# A minibinder against an Ig domain of zig-8-like

A lone histidine sits on a loop of this binding site, near a group of isoleucines that offers a hydrophobic surface to an incoming helix. The target is Zwei Ig domain protein zig-8-like isoform X1, from Endopterygota, and the binder is a helical protein of 87 residues. All structures and binding effects here are computed predictions, not laboratory measurements.

Target sequence: MIMGEKRAVLCPRRRQVPLLVVTTLLVGVRTELVDPKFKEPIANVTAPVGREAILSCVVQDLAGYKVAWLRVDTQTILTIASHVITKNHRIAVSHSDHRTWFLHIREVRESDRGWYMCQINTDPMKSQIGYLEVVGE

Starting binder: MSEEEEMEQFLEQFEEAERIAENNGGDFEEAEFFLKILARRYRRFLRNPEFRKLVEKAVSRDPDEDDGEVLPRFKRKLLRRLRRAAQ

Folding the sequences together gives this model.
Amino acid sequence: MIMGEKRAVLCPRRRQVPLLVVTTLLVGVRTELVDPKFKEPIANVTAPVGREAILSCVVQDLAGYKVAWLRVDTQTILTIASHVITKNHRIAVSHSDHRTWFLHIREVRESDRGWYMCQINTDPMKSQIGYLEVVGE
Amino acid sequence: MSEEEEMEQFLEQFEEAERIAENNGGDFEEAEFFLKILARRYRRFLRNPEFRKLVEKAVSRDPDEDDGEVLPRFKRKLLRRLRRAAQ
Repeated sequence: MIMGEKRAVLCPRRRQVPLLVVTTLLVGVRTELVDPKFKEPIANVTAPVGREAILSCVVQDLAGYKVAWLRVDTQTILTIASHVITKNHRIAVSHSDHRTWFLHIREVRESDRGWYMCQINTDPMKSQIGYLEVVGE
Repeated sequence: MSEEEEMEQFLEQFEEAERIAENNGGDFEEAEFFLKILARRYRRFLRNPEFRKLVEKAVSRDPDEDDGEVLPRFKRKLLRRLRRAAQ
């Protein structure tokens, strides 16, 4: 009698269609209203071996965009937003009011010397680089 | 680095992108950012059809393990981005 209960298979599929429309509208509105910019270049940093180095990336009008730190020389993704991606335990990230993004490199080693990139997930992506110089003991 | 080492590193980083998407409970933005960076880094290799076939096979290897809607949507976005990077 009621073997053909309508499974309302429609509910799951209908939800995906509205989600795509909403996502498209939100992306369009965000990109039209806000265009984040780097307020200043990344200051190059000099740190002695064994000490902490901190690189700063200052962003204006970040809004909902995300900031990533990369190591250019090794092509390694270090952090995305507040999450540390690298397995290097000496790396941390922090920020002040979503504007100044700090890459922390603890117990600096000679192998940390090189270029680091701060990147914003705009389309196209915006990026700038800064240099970490490491000096002897 | 050899091509084999690049492939292994790529697949390892793809697994990290899956973990990012999973940990954020369906908020894809960080995982998409990670993938955008990854696709740029491997753009030359993604133009190789054999490399793309291996990546697509690895991405699709176990759909049953990913019962949530988050991971299938993420994998579809990954595949689209990889194909675009090949152009």

The binder's helix 2 supplies most of the starting interface. Phe33 lies against target residues 66–68 and 119–121, Phe34 and Ile37 meet target Ile77, and Glu30 hydrogen-bonds to that target histidine, His83. Helix 1 adds contacts through Glu12 and Ile20. Each variant is built on the best design so far.

## The helix 2 face and its neighbours

According to the prediction, changing glutamate 16 to alanine, asparagine 24 to valine, phenylalanine 33 to leucine and isoleucine 37 to valine makes the binder far worse at holding the target. No reliable complex emerges. Shrinking two central hydrophobic side chains may leave the interface underfilled, but the four mutations cannot be separated.

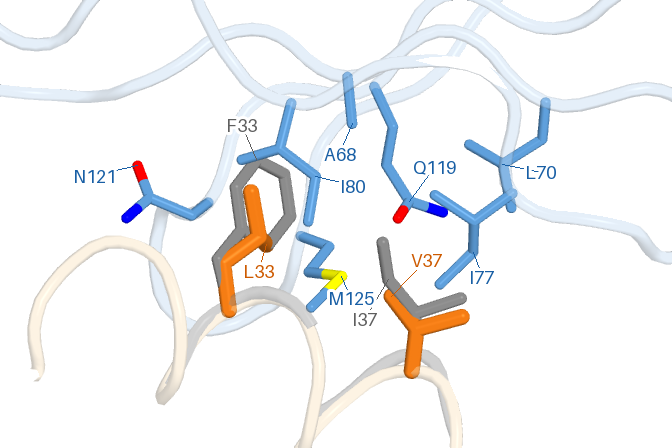
Phenylalanine 33 to leucine and isoleucine 37 to valine near target Ala68, Leu70 and Ile77, with old side chains gray, new ones orange and target residues blue. These views use one predicted model apiece and draw its polar contacts as dashes; only those that persist from model to model count as bonds in the text.

When you put glutamate 16 to proline, glutamate 30 to lysine and arginine 40 to glutamine into the binder, predicted affinity falls sharply. The binder can no longer be placed with confidence. Proline may disrupt helix 1, while lysine reverses the charge facing target His83 and Lys66.

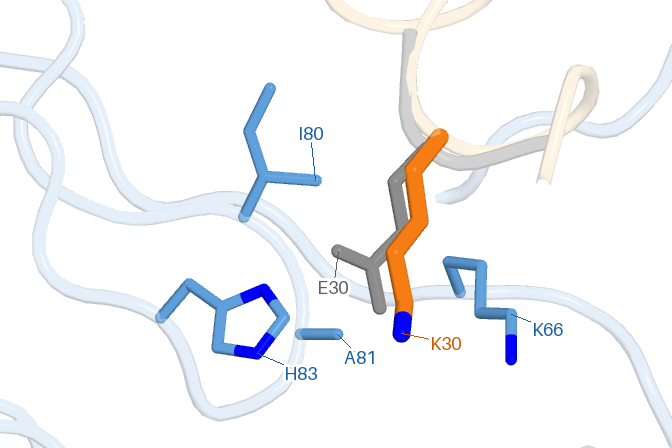
Glutamate 30 to lysine, laid onto the earlier pose, near target Lys66, Ala81 and His83.

Once glutamate 16 to arginine, phenylalanine 33 to glutamine, lysine 36 to arginine and arginine 73 to lysine are in the sequence, affinity is expected to be much lower. The binding geometry becomes uncertain. One plausible cause is the polar amide replacing a ring that lay against target Val67 and Ala68.

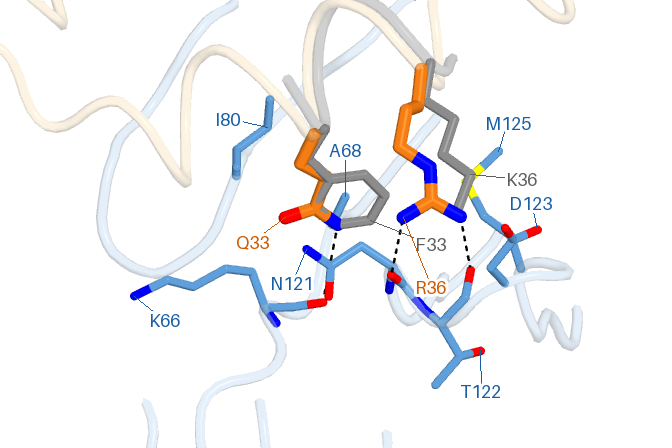
Phenylalanine 33 to glutamine and lysine 36 to arginine near target Ala68, Asp123 and Met125.

Together, glutamate 29 to histidine, glutamate 30 to glutamine and arginine 40 to asparagine make modelled binding much weaker. There is no dependable pose to inspect, though removing two neighbouring negative charges near target Lys66 could be costly.

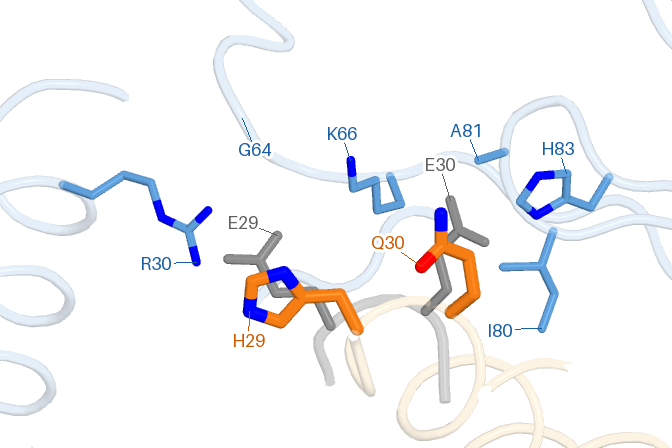
Glutamate 30 to glutamine and glutamate 29 to histidine, laid onto the earlier pose, near target Lys66 and His83.

The combination of asparagine 24 to glutamine, lysine 36 to arginine, arginine 40 to serine and arginine 73 to isoleucine is roughly neutral for predicted binding. The longer Gln24 reaches from helix 1 to hydrogen-bond with target His83. Arg36 trades the salt bridge to target Asp123 for a backbone hydrogen bond at target Asn121, while Ser40 falls short of target Met125. Gains and losses may cancel.

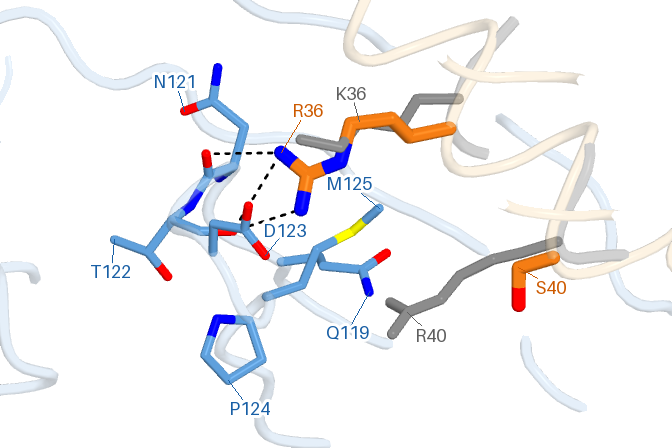
Lysine 36 to arginine and arginine 40 to serine near target Asn121, Asp123 and Met125.

Engineered alone into the best design so far, phenylalanine 33 to histidine greatly loosens computed binding. The model finds no convincing placement, and here a single residue is responsible. Histidine is aromatic but smaller and more polar, so the patch around target Val67, Ala68 and Ile120 appears to need a full nonpolar ring.

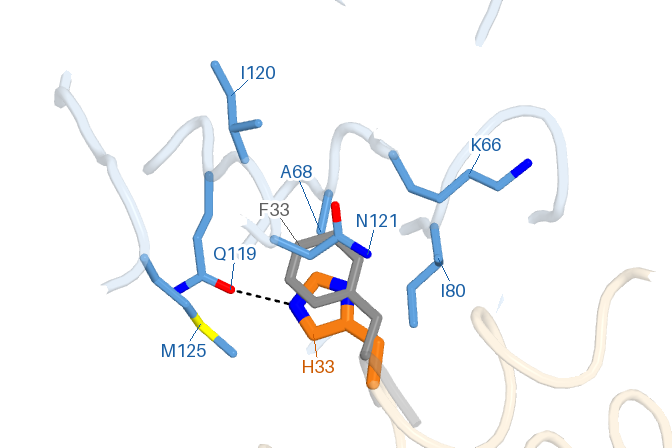
Phenylalanine 33 to histidine near target Lys66, Ala68, Ile120 and Asn121.

## The rim of the interface

The prediction is that arginine 41 to lysine leaves the binder about as good at holding the target. Farther along helix 2, Lys41 still rests against target Gln75 and bonds to its backbone. The bond to that glutamine's side chain disappears, as does the salt bridge from Lys36 to target Asp123, so neither seems essential.

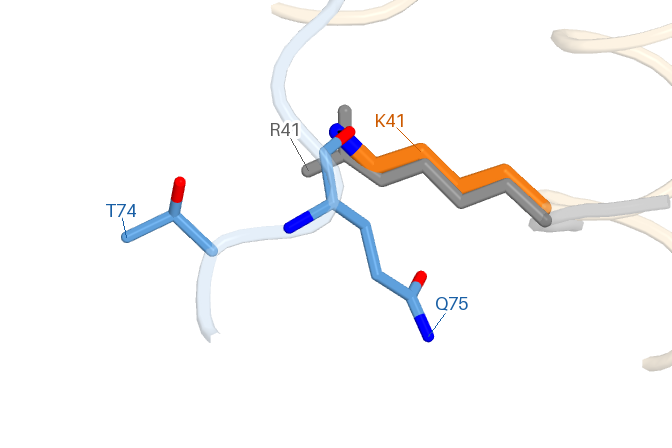
Arginine 41 to lysine beside target Thr74 and Gln75.

Put isoleucine 20 to lysine into the binder, and modelled affinity falls. This helix 1 position still touches target Ile85, and a shift in pose even adds contacts with target Lys66 and Ile77. The contacts alone do not explain the loss, but a charged side chain is probably a poorer partner for isoleucine.

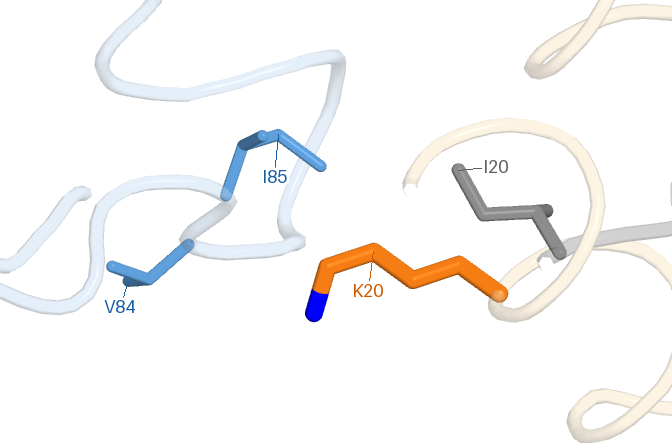
Isoleucine 20 to lysine near target Val84 and Ile85, with the old binder laid onto the new pose.

With glutamate 12 to aspartate, glutamate 30 to aspartate, lysine 36 to alanine and arginine 41 to alanine in the sequence, expected affinity is lower. Asp12 loses the salt bridge to target Lys87, and the alanines give up polar bonds to target Thr122, Asp123 and Gln75. In the shifted pose, Asp30 keeps its bond to target His83 and joins Glu29 in pairing with target Lys66, apparently too little compensation.

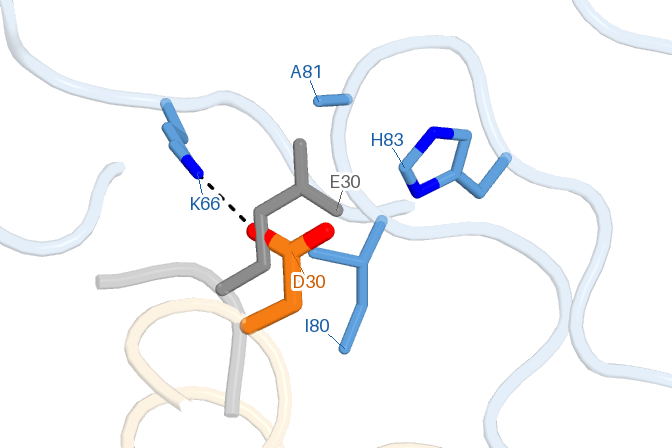
Glutamate 30 to aspartate near target Lys66, Ile80 and His83.

Asparagine 24 to proline, glutamate 29 to leucine and arginine 41 to lysine make predicted binding little different. Leu29 only grazes the target, as the glutamate did, and Lys41 holds the backbone of target Gln75. The binder shifts, bringing Glu30 against target Lys66 and taking Ile20 off target Ile85. The starting sequence remains the best design so far.

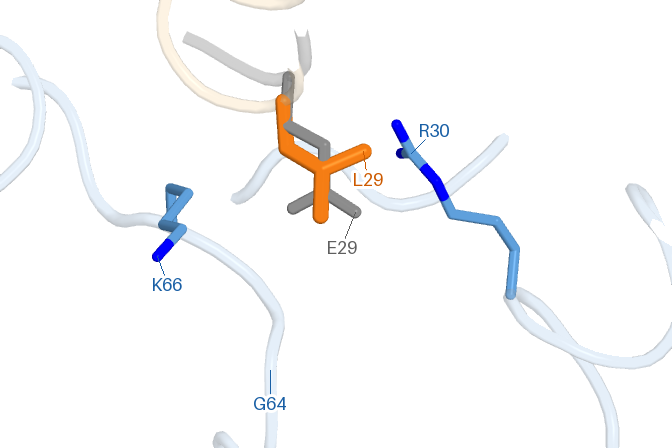
Glutamate 29 to leucine near target Gly64 and Lys66.

## The middle of helix 2 and target Met125

The isoleucine 37 to leucine change helps predicted binding and is carried forward. Leu37 keeps contact with target Ile77 and exchanges target Leu70 for Met125. As the binder resettles, Glu30 gains a salt bridge to target Lys66, Ile20 moves from target Ile85 to His83, and Lys36 releases target Thr122. Leucine lacks isoleucine's branch next to the backbone, which may suit both the helix and its fit against this surface.

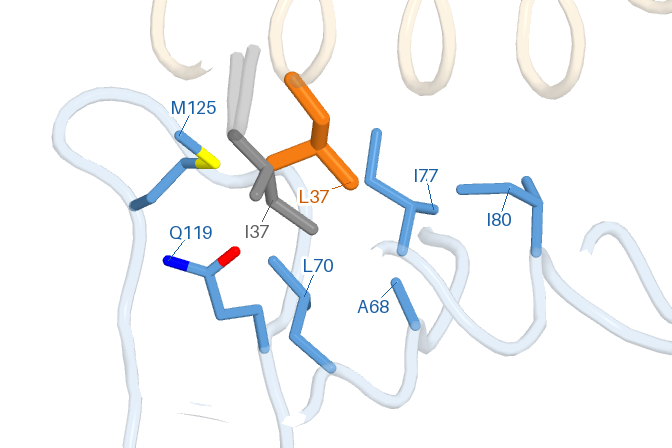
Isoleucine 37 to leucine among target Leu70, Ile77 and Met125.

By the model's account, glutamate 29 to phenylalanine, phenylalanine 33 to alanine and lysine 36 to leucine make the binder far worse at holding the target. No trustworthy complex forms. Hydrophobic side chains a turn to either side seem unable to stand in for the ring at position 33.

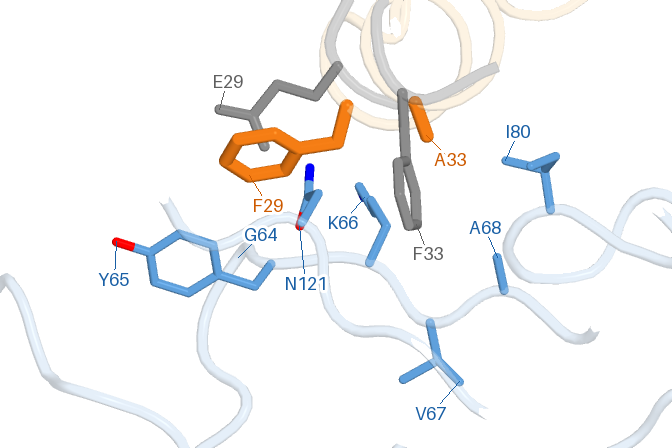
Phenylalanine 33 to alanine and glutamate 29 to phenylalanine, laid onto the earlier pose, near target Lys66, Ala68 and Asn121.

When you introduce arginine 40 to glutamine, computed affinity roughly holds. Gln40 only brushes target Met125, where the arginine lay against it, and Phe33 slips away from target Gln119. The mutation is not kept, but its mildness suggests that the earlier variant containing it suffered from Pro16, Lys30 or both.

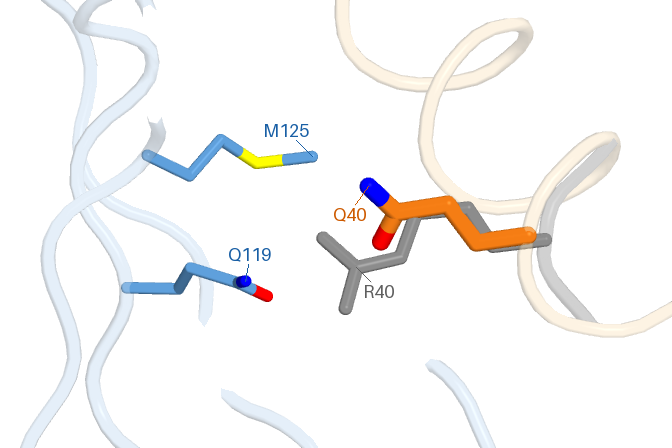
Arginine 40 to glutamine beside target Gln119 and Met125.

Once glutamate 16 to phenylalanine, phenylalanine 33 to threonine and glutamate 69 to leucine are in place, predicted affinity is far lower. The binder has no well-defined seat. Glu16 was marginal to the interface and Glu69 had no steady contact, so the small, polar Thr33 is the likeliest cause.

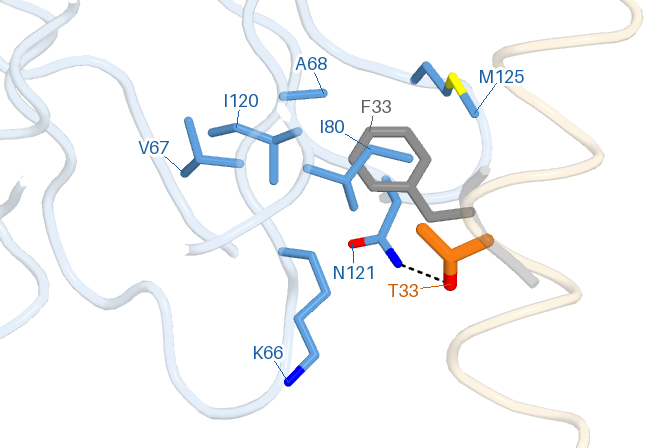
Phenylalanine 33 to threonine near target Val67, Ala68 and Ile120.

## The supporting scaffold and the isoleucine patch

Glutamate 12 to aspartate, valine 70 to alanine and arginine 81 to methionine together make modelled binding stronger, and all three are kept. These positions, in helix 1, a loop and helix 4, have no steady target contact just before or after the change. The pose adjusts and Glu29 gains a hydrogen bond to target Asn121, so the benefit looks indirect and cannot be assigned to one mutation.

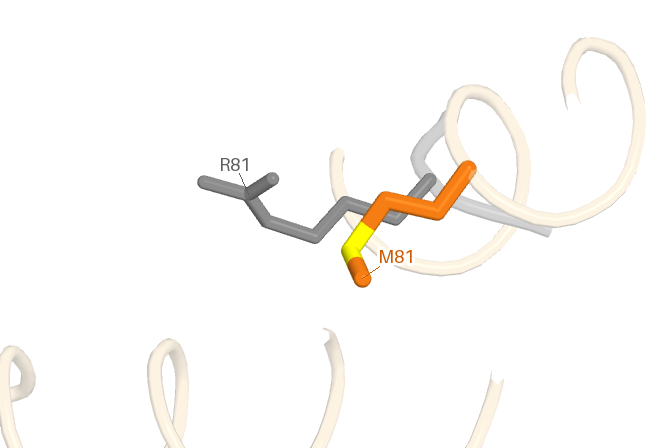
Arginine 81 to methionine, with no target residue near enough to draw.

Changing glutamate 29 to leucine, phenylalanine 33 to leucine, lysine 36 to isoleucine and leucine 38 to threonine badly hurts predicted binding. The placement is again unreliable. Leucine at 29 cannot make the side-chain bond to target Asn121, and leucine at 33 probably cannot reproduce the flat face of the ring.

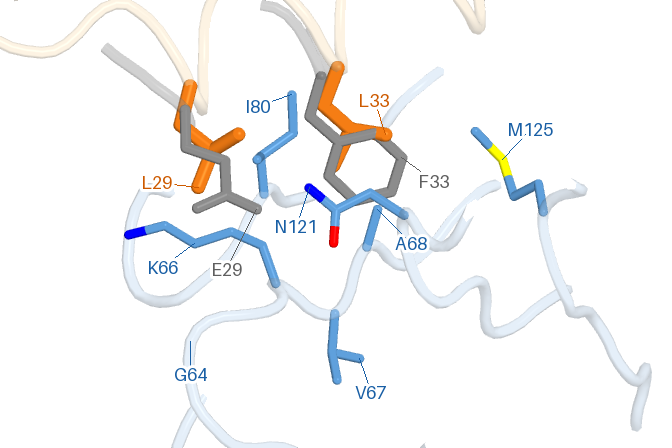
Phenylalanine 33 to leucine and glutamate 29 to leucine near target Lys66, Ala68 and Asn121.

Built into the best design so far, phenylalanine 34 to leucine, leucine 37 to alanine, glutamate 56 to alanine and aspartate 66 to phenylalanine tighten computed binding, and all four carry forward. Leu34 still covers target Ile77, Ile80 and Ile85, and Ala37 still meets target Ile77. Binder positions 33, 36 and 37 all let go of target Met125, while Gln13 reaches target Ile85 and Arg40 hydrogen-bonds to target Gln119. Smaller side chains may let helix 2 sit more comfortably, although the binder's Ala56 and Phe66 could contribute from outside the interface.

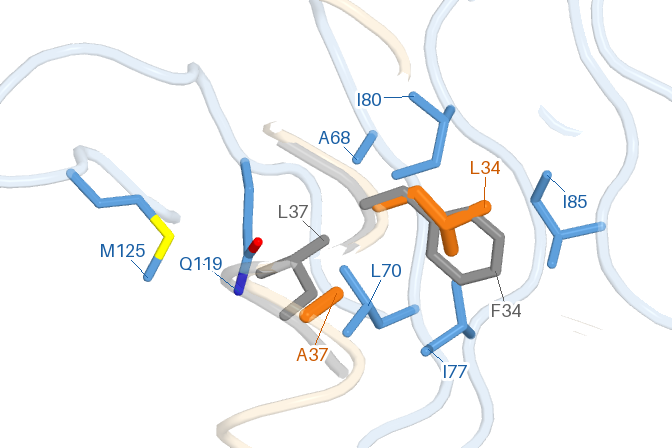
Phenylalanine 34 to leucine and leucine 37 to alanine near target Ile77, Ile80, Ile85 and Met125.

According to the prediction, lysine 36 to methionine makes the binder worse at holding the target. Neither side chain has a lasting target contact in this design, so the contacts offer no explanation. A longer-range effect of the lost charge is possible.

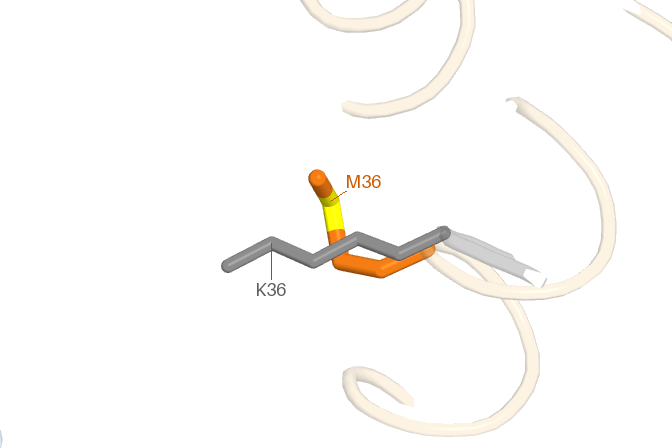
Lysine 36 to methionine, with no target residue close enough to show.

When you put glutamine 9 to arginine, alanine 39 to isoleucine and alanine 86 to glycine into the binder, expected affinity falls. Arg9 just skims target Thr76 and the other two make no steady contact, so the interface says little. Isoleucine and glycine both favor helices less than alanine does, which might unsettle helices 2 and 4.

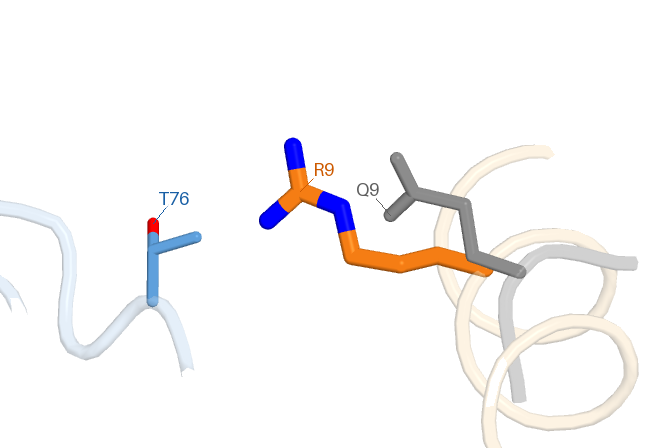
Glutamine 9 to arginine beside target Thr76.

## The interface as a whole

The best design overall is the variant that introduces Leu34 and Ala37, which also carries Asp12, Ala56, Phe66, Ala70 and Met81. It is predicted to bind far better than the starting design, with a confidently modelled interface.

Final binder: MSEEEEMEQFLDQFEEAERIAENNGGDFEEAEFLLKALARRYRRFLRNPEFRKLVAKAVSRDPDEFDGEALPRFKRKLLRMLRRAAQ

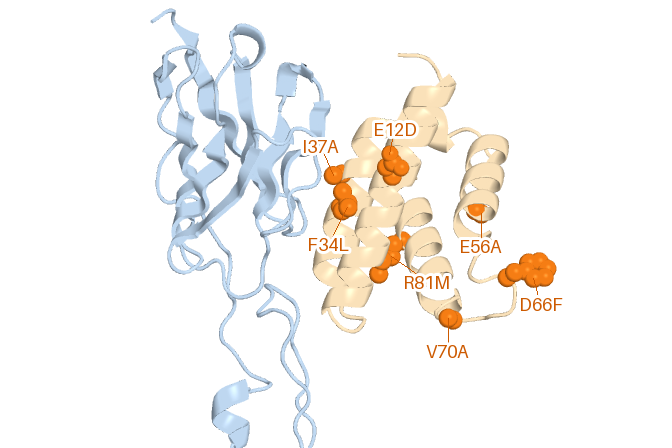
The final complex, with the target pale blue, the binder pale orange and side chains that differ from the start as orange spheres.

The predictions favor a helix that presents phenylalanine at position 33 to target residues 66–68, Ile80 and 119–121. Every variant lacking that ring fares far worse, though only histidine tests the position alone. Beside it, modest aliphatic side chains suit the target's isoleucines: Leu34, Ala37 and Leu38 all converge on target Ile77, and at position 37 leucine is preferred to isoleucine.

Around this core, the favored designs keep acidic residues at 29 and 30, with Glu29 bonding to target Asn121 and Glu30 to target Lys66 and His83. Helix 1 supports them with a nonpolar Ile20 against target His83, Gln13 against target Ile85 and, in the final pose, Asp12 paired with target Lys87. The long polar side chains facing target Gln119 and Gln75 allow more latitude, with glutamine tolerated at 40 and lysine at 41.

The predictions argue against replacing Phe33, placing lysine at 20 or putting methionine at 36. Less directly, they also disfavor removing the negative charge at 30, stripping several polar rim contacts at once, and putting poor helix formers within the helices.